The starting design is an antibody Fv whose heavy and light variable domains share a surface on the target, the dihydrolipoyllysine-residue acetyltransferase component of a bacterial pyruvate dehydrogenase complex, or possibly one domain of it. All structures and binding outcomes described here are computed, and none has been measured.

Target: MATTDVIMPQLGFDMEEGTIQRWLKQEGDHVERGEALAEVETEKVTLQVESYSTGTLTKIIKGEGETVPVGEKIGEIDEE

Starting design: VH: EVQLQQSGPELVKPGASVKVSCKASGYNFLVYALYWVKQNHGESLEWIAYILPLPTEAFYNQKFQGKATVTLDKSSSTAFMHLNSLTSEDSAVYYCARSTGRDSFWGQGTLVTVSA VL: QAVVTQESALTTSPGETVTLTCRSSTGDIAKDYTVNWVQEKPDHLFSGLIGVKGRRYPGVPARFSGSLTGDKAVLTITGAQTEDEAIYFCALSTLFYAVFGGGTKLTVL

Folding the sequences together gives this model.
């Protein structure tokens, strides 16, 4: 049992930040490693943030419409 | 402190292959892209490829499609670039870099010399 | 693919202000690209200088500044110093690719 941070990843050249367009999962949902958690827009391109781990998405810290710098925490997963 | 440590110089014959490594430390390897850049005879720079750690996915400059293959090993925080079918035109210094809109870190470079 | 053009060489003196330019053959730099400036000192020592929106990277001296207008990006060194003698590259990128300029060799005499 461990808590893993969901971090805004770098998804392209010189990406500074991303805007969360939507979460594809809700707090309490089971998620598998590699499963898409959120859609993020940068430079008019929508990309997906995937889970590092299998477990439960327990917190959504940054919501839809928020612009978040690369490297900042956007949620939490409790690992199985 | 962010560091990118590249493997040492390579002297190889035409037609051979080489694998350059880039070991990352001082940051969360899974969050940031790594880039590969070629410096031709100490002058011009060309972007070769970048690789995203999660999901693992590589993107190539079309000029290097088929020449370069980039991979990574998440457990050792190390990226690799494989160059195949080497010719004298591949003799260059190769860099890995982690570059965002907010910071930039470069490896020390790896000299590849292709000589008959 | 865009051609990125820089002055091949510039000479300045300590204390002078010097400007280096970076132009794209296609598109409006300010609108279409992210611009980065990179410094190469002797023995292939590369350092990032200026990134998105003209921001200095951590540790970069305040004498370096970046700006964008229409079809050009400008790196300004206000009060050049002898250690600023280097080759300066601009890089223009989209999310999908990057193109380097040919580099400007700055001599400080």
């Amino acid at each position: 049992m461990a808590t893993t941070d969901v971090i805004m990843p770098q998804l392209g050249f010189d990406m500074e930040e991303g805007t969360i367009q939507r979460w594809l999962k809700q707090e309490g949902d089971h998620v598998e490693r590699g499963e898409a958690l959120a859609e993020v827009e940068t430079e008019k391109v929508t990309l997906q943030v995937e889970s590092y781990s299998t477990g439960t998405l327990t917190k959504i810290i940054k919501g839809e419409g928020e612009t978040v710098p690369v490297g900042e925490k956007i949620g939490e997963i409790d690992e199985e | 402190e962010v560091q990118l440590q590249q493997s040492g110089p390579e002297l190889v014959k035409p037609g051979a292959s080489v694998k350059v490594s880039c070991k990352a430390s001082g940051y969360n390897f899974l969050v940031y892209a790594l880039y590969w850049v070629k410096q031709n005879h100490g002058e011009s720079l060309e972007w070769i490829a970048y690789i995203l750690p999660l999901p693992t996915e590589a993107f190539y400059n079309q000029k290097f499609q088929g020449k370069a293959t980039v991979t990574l090993d998440k457990s050792s925080s190390t990226a690799f670039m494989h160059l195949n079918s080497l010719t004298s035109e591949d003799s260059a210094v190769y860099y890995c870099a982690r570059s965002t809109g907010r910071d930039s870190f470069w490896g020390q470079g790896t000299l590849v010399t292709v000589s008959a | 693919q865009a051609v990125v053009t820089q002055e091949s060489a510039l000479t300045t003196s300590p204390g002078e202000t010097v400007t280096l330019t970076c132009r794209s053959s296609t598109g409006d730099i300010a609108k279409d690209y992210t611009v980065n400036w990179v410094q190469e000192k002797p023995d292939h020592l590369f350092s990032g200088l200026i990134g998105v929106k003209g921001r200095r990277y951590p540790g970069v001296p305040a004498r370096f500044s970046g700006s964008l207008t229409g079809d050009k990006a400008v790196l300004t060194i206000t009060g050049a110093q002898t250690e600023d003698e280097a080759i300066y590259f601009c890089a223009l990128s989209t999310l999908f690719y990057a193109v380097f300029g040919g580099g400007t060799k700055l001599t400080v005499l």

Numbering is sequential along each chain. Binder residues are labelled heavy or light, and unlabelled residues belong to the target. The Fv sits over the loop running from Gln10 to Glu16. Heavy Tyr35, Trp47 and Tyr50 surround Phe13 together with CDR-L3, both chains hydrogen-bond to Asp14, and heavy Arg102 and light Arg55 form salt bridges with Glu16. To one side, CDR-H1 and CDR-H2 reach Glu50 and Tyr52. Each step is compared with the baseline, the best design so far.

The first step, heavy P55W in CDR-H2, leaves the ranking about the same. Proline rests against Glu50, and the much larger tryptophan also reaches Pro9 and Leu11. There is evidently room here, but covering more surface brings no clear benefit, and proline stays.

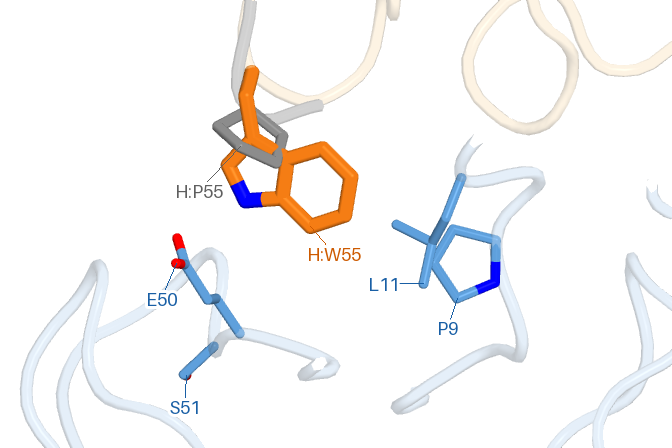
Heavy P55W beside Pro9, Leu11 and Glu50, with the old side chain gray, the new one orange and the target's residues blue. In every panel, a dashed line is a polar contact in that particular model; the text follows the consensus of the predictions, so the two can differ.

With heavy R102Q in CDR-H3, predicted affinity holds roughly steady. Arginine lies against Glu16 and Pro69 and pairs with the glutamate's charge, whereas glutamine offers Glu16 only a hydrogen bond. This salt bridge seems dispensable, though the baseline keeps its arginine.

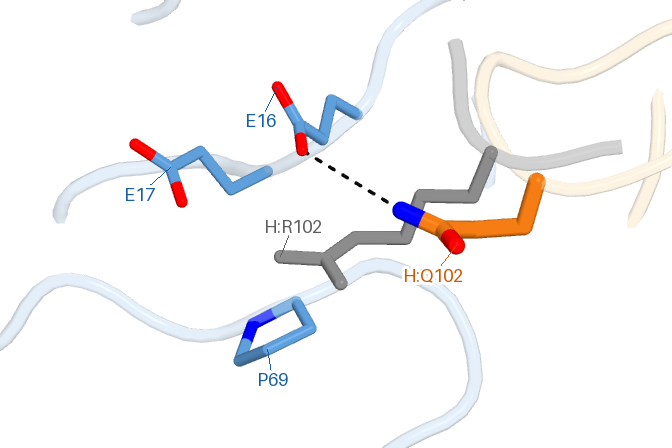
Heavy R102Q with Glu16, Glu17 and Pro69.

Heavy Y50L, in CDR-H2, ranks far better and becomes the baseline. Both side chains touch Gly12 and Phe13. Nearby, light Thr34 gains contact with Asp14 and light Phe96 with Gly12, while three hydrogen bonds disappear: those of heavy Tyr35 and Gly101 to Asp14, and that of light Thr34 to Glu43. The contacts alone do not explain so large a gain, but the smaller, flexible leucine may let the target loop settle more comfortably between the chains.

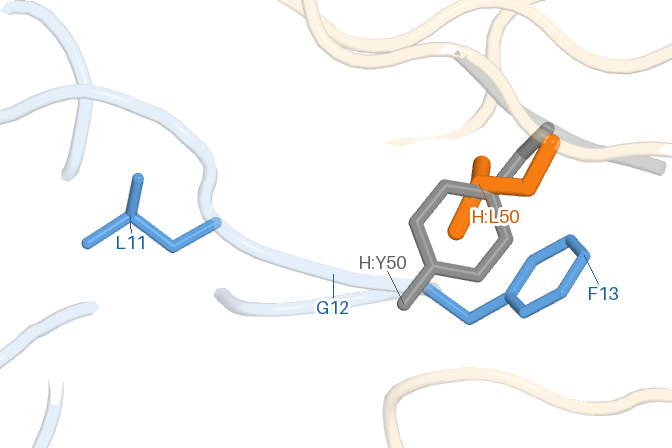
Heavy Y50L with Leu11, Gly12 and Phe13.

The next step combines heavy L50Y and S99G with light S93R and L95I, and is far inferior by the score. Heavy Tyr50 touches Phe13 but not Gly12. Heavy Gly99, in CDR-H3, keeps the backbone bond to Gln10 but has no hydroxyl for Asp14. In CDR-L3, light Arg93 lies against Asp14 without a salt bridge, giving up serine's hydrogen bond to it for one to the Phe13 backbone, and light Ile95 loses Thr42. Undoing the previous gain could explain much of the drop, although the four effects cannot be separated. The baseline stands.

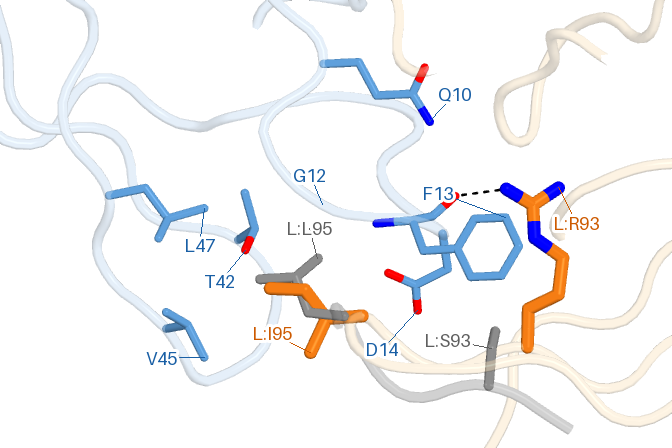
Light L95I and S93R with Gly12, Phe13, Asp14, Thr42 and Val45.

Predicted affinity rises when heavy L30I and P55H are joined by light S93K and L95Q, and all four are carried forward. Heavy Ile30, in CDR-H1, meets Tyr52 as leucine did. Heavy His55 keeps the Glu50 contact and adds a hydrogen bond to the Gln48 backbone. Light Lys93 remains against Phe13 and replaces a hydrogen bond to Asp14 with a salt bridge, a natural role for a hydrocarbon stem with a charged tip. Light Gln95 preserves the backbone pairing with Phe13, reaches Leu47, and hydrogen-bonds to Thr42 and the Leu11 backbone. The added polar pairings plausibly help, but the credit belongs to the group.

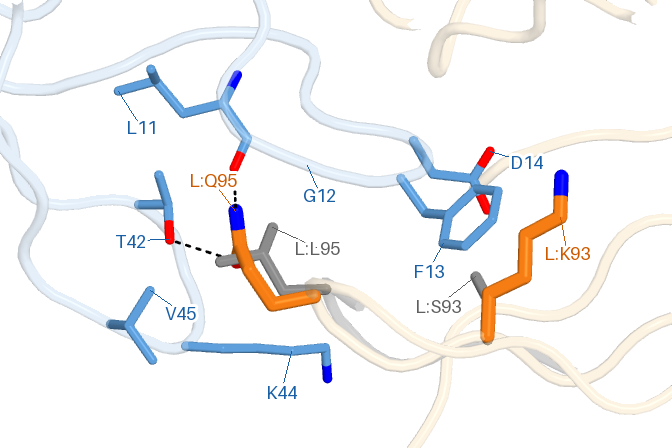
Light L95Q and S93K with Leu11, Phe13, Asp14 and Thr42.

Light Y97T, in CDR-L3, ranks about level with the baseline and is not adopted. Tyrosine and threonine both merely graze Phe13, which suggests that the ring contributes little to the interface.

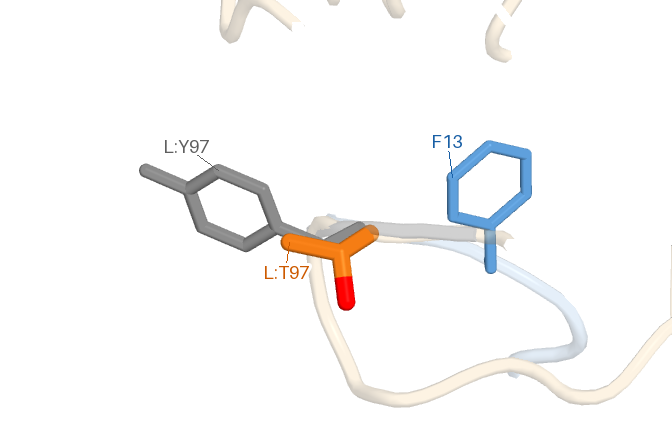
Light Y97T near Phe13.

At the neighbouring position, light A98G makes no appreciable difference to the score. Alanine's methyl group sits against Phe13, while glycine scarcely reaches it. That small contact appears expendable, and the baseline is unchanged.

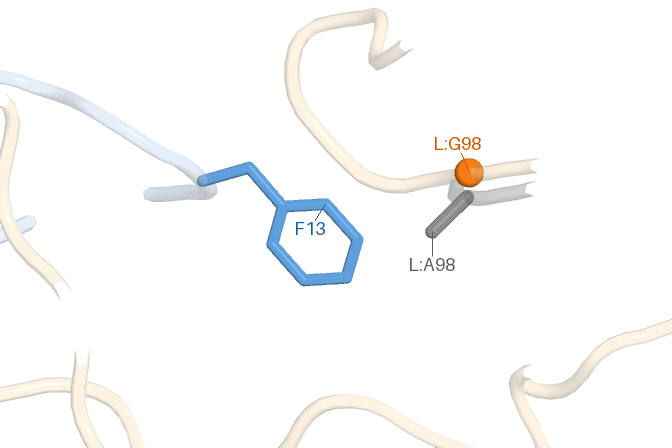
Light A98G near Phe13.

A step with heavy A33G, H55P and G101P and light K93Q ranks far worse and is discarded. Heavy Gly33 retains its backbone bond to Gln10 but loses the side-chain contact, and heavy Pro55 cannot bond to the Gln48 backbone. Heavy Pro101 lies against Asp14, Met15 and Glu16, which glycine only brushed. Neutral light Gln93 gives up the Asp14 salt bridge, and light Asn36 also loses its bond to that residue. Weaker pairing with Asp14 is one possible cause among several.

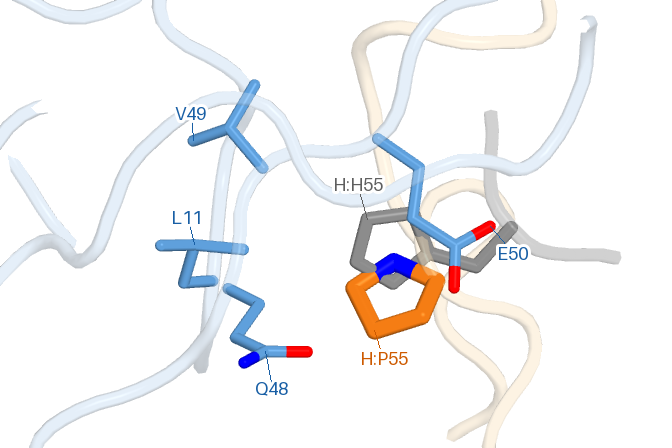
Heavy H55P with Leu11, Gln48, Val49 and Glu50.

Light Y97F leaves predicted affinity essentially where it was, so tyrosine remains. With or without its hydroxyl, the ring makes only glancing contact with Phe13, in keeping with the threonine result.

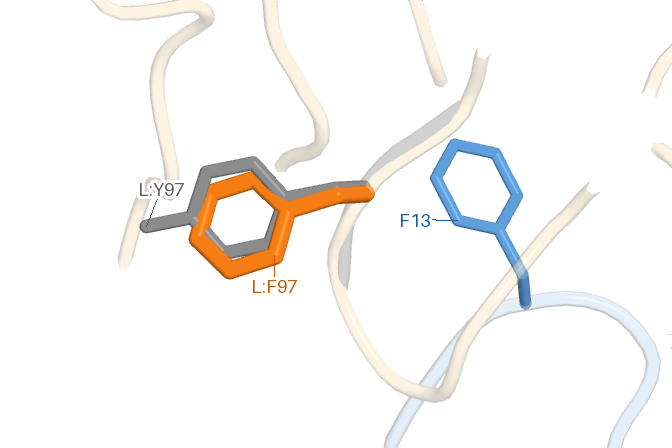
Light Y97F near Phe13.

When heavy L50Y is made alone, predicted affinity falls sharply. Either residue touches Phe13, and heavy Tyr35 even gains a bond to Gln10. However, heavy Leu52 and light Gln95 lose their hold on Leu11, and heavy His55 loses its bond to the Gln48 backbone. The bulkier ring probably disturbs the seating of its neighbours. Leucine, now favored over tyrosine in two backgrounds, is kept.

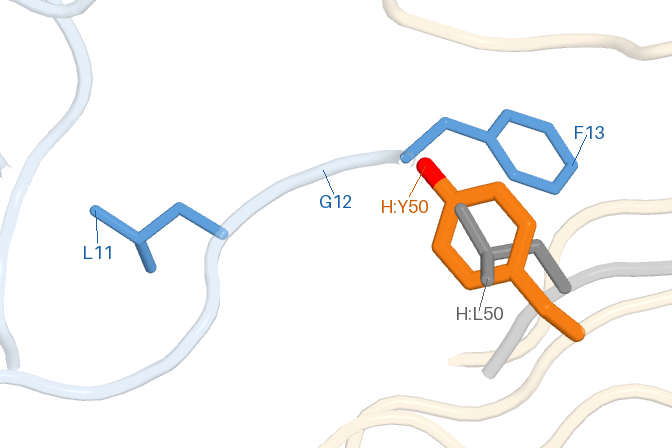
Heavy L50Y with Leu11, Gly12 and Phe13.

The design with light R55A, in CDR-L2, is neither superior nor inferior by the score, and the arginine stays. Its salt bridge with Glu16 vanishes, and alanine finds no lasting contact. As with heavy Arg102, an individual charge pair here seems to count for little, perhaps because water competes for it.

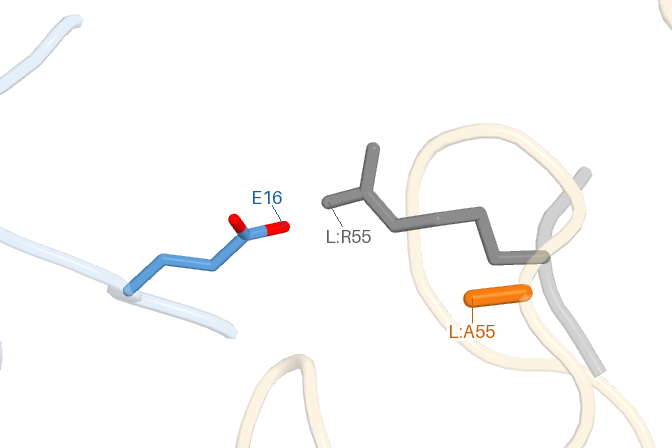
Light R55A near Glu16.

Heavy G101A ranks better and enters the baseline. Glycine only skims Asp14, Met15 and Glu16, whereas alanine rests against Glu16, and heavy Leu50 regains contact with Gly12. The methyl group may fill a small gap and steady CDR-H3. Proline also made contact here, but its companion mutations obscure whether it helped or hurt.

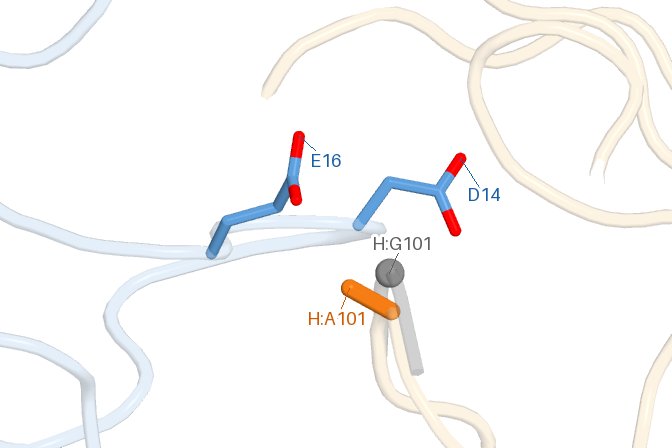
Heavy G101A with Asp14 and Glu16.

Heavy H55L together with light N36K, K93D and Q95S is far inferior by the score and is set aside. In the current baseline, heavy His55 touches Leu11 and bonds to the Glu50 backbone, and leucine does neither. Light Lys36, in CDR-L1, bonds to the Phe13 backbone, abandoning asparagine's bond to Asp14. Light Asp93 puts a negative charge where lysine paired with Asp14. The short light Ser95 keeps the backbone pairing with Phe13 but loses Leu11, Gly12 and Val45. Any of these losses could contribute.

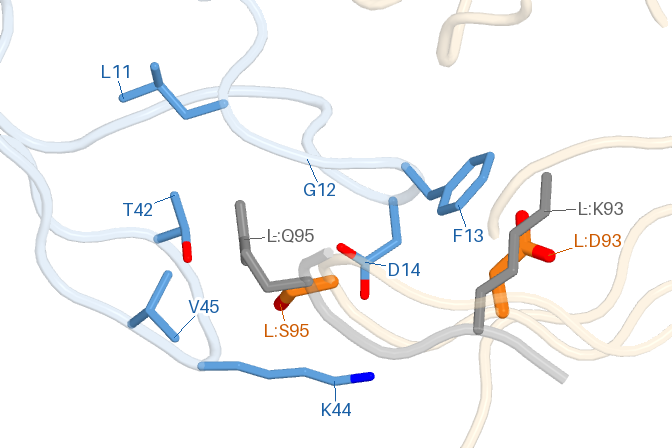
Light Q95S and K93D with Leu11, Gly12, Phe13, Asp14 and Val45.

Heavy L54F, in CDR-H2, brings a large fall in predicted affinity, so leucine is retained. Leucine lies against Pro9 and Tyr52, and phenylalanine extends this to Val49 and Glu50, while light Thr34 loses its hydrogen bond to Asp14. Despite its wider contact, the rigid ring may fit poorly enough to shift the Fv on the target.

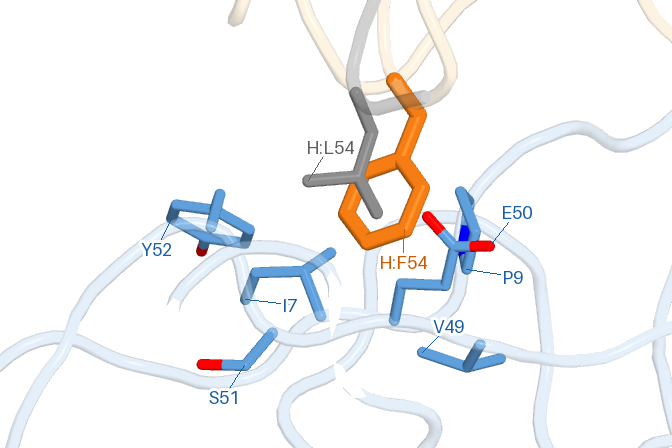
Heavy L54F with Pro9, Val49, Glu50 and Tyr52.

Combining heavy L50F and L54V with light T34V and R55F ranks far worse, and the baseline holds. Heavy Phe50 keeps Gly12 and Phe13 but reintroduces a ring where tyrosine fared poorly. The shorter heavy Val54 no longer reaches Tyr52. Light Val34, in CDR-L1, touches Asp14 but lacks threonine's hydroxyl for bonding to it. Light Phe55 loses the Glu16 salt bridge, a loss tolerated with alanine, so suspicion falls more on the other three mutations without singling one out.

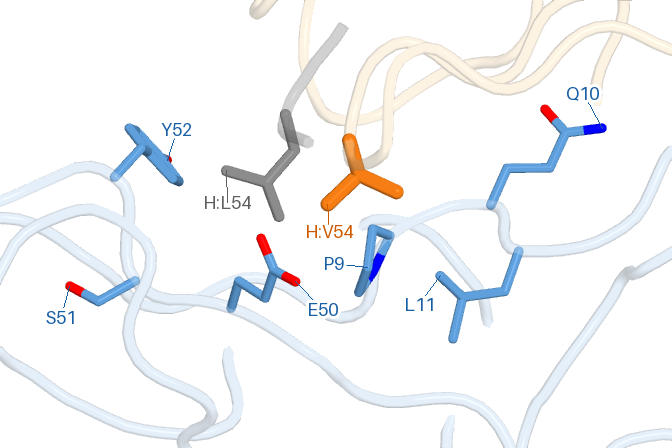
Heavy L54V with Pro9, Glu50 and Tyr52.

The best design overall is the baseline established by heavy G101A. It ranks far better than the start, has a confidently predicted interface, and carries heavy L30I, Y50L, P55H and G101A with light S93K and L95Q.

Final design: VH: EVQLQQSGPELVKPGASVKVSCKASGYNFIVYALYWVKQNHGESLEWIALILPLHTEAFYNQKFQGKATVTLDKSSSTAFMHLNSLTSEDSAVYYCARSTARDSFWGQGTLVTVSA VL: QAVVTQESALTTSPGETVTLTCRSSTGDIAKDYTVNWVQEKPDHLFSGLIGVKGRRYPGVPARFSGSLTGDKAVLTITGAQTEDEAIYFCALKTQFYAVFGGGTKLTVL

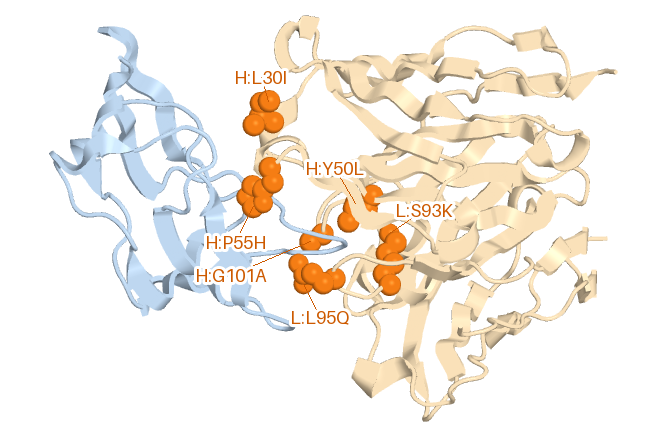
The final complex, with the target pale blue, the binder pale orange and the side chains that differ from the start as orange spheres.

The predictions favor a binder that closely fits the target loop from Gln10 to Glu16. Heavy Val31, Ala33 and Ser99 hold Gln10 through backbone hydrogen bonds, while heavy Tyr35, Trp47 and Leu50 enclose Phe13 with CDR-L3. The clearest preferences are for leucine over tyrosine at heavy 50, leucine over phenylalanine at heavy 54, and alanine over glycine at heavy 101. On evidence from combined mutations only, Asp14 appears best served by a positive lysine at light 93 and hydrogen-bond donors at light 34 and 36, while glutamine at light 95 and histidine at heavy 55 suit the nearby target backbone. Light 97 and 98 tolerate the substitutions tried, and either arginine facing Glu16 in the starting design can be replaced singly at little predicted cost. The changes to avoid are aromatic bulk at heavy 50 and 54 and, more tentatively, stripping Asp14 of its polar partners or placing another negative charge beside it.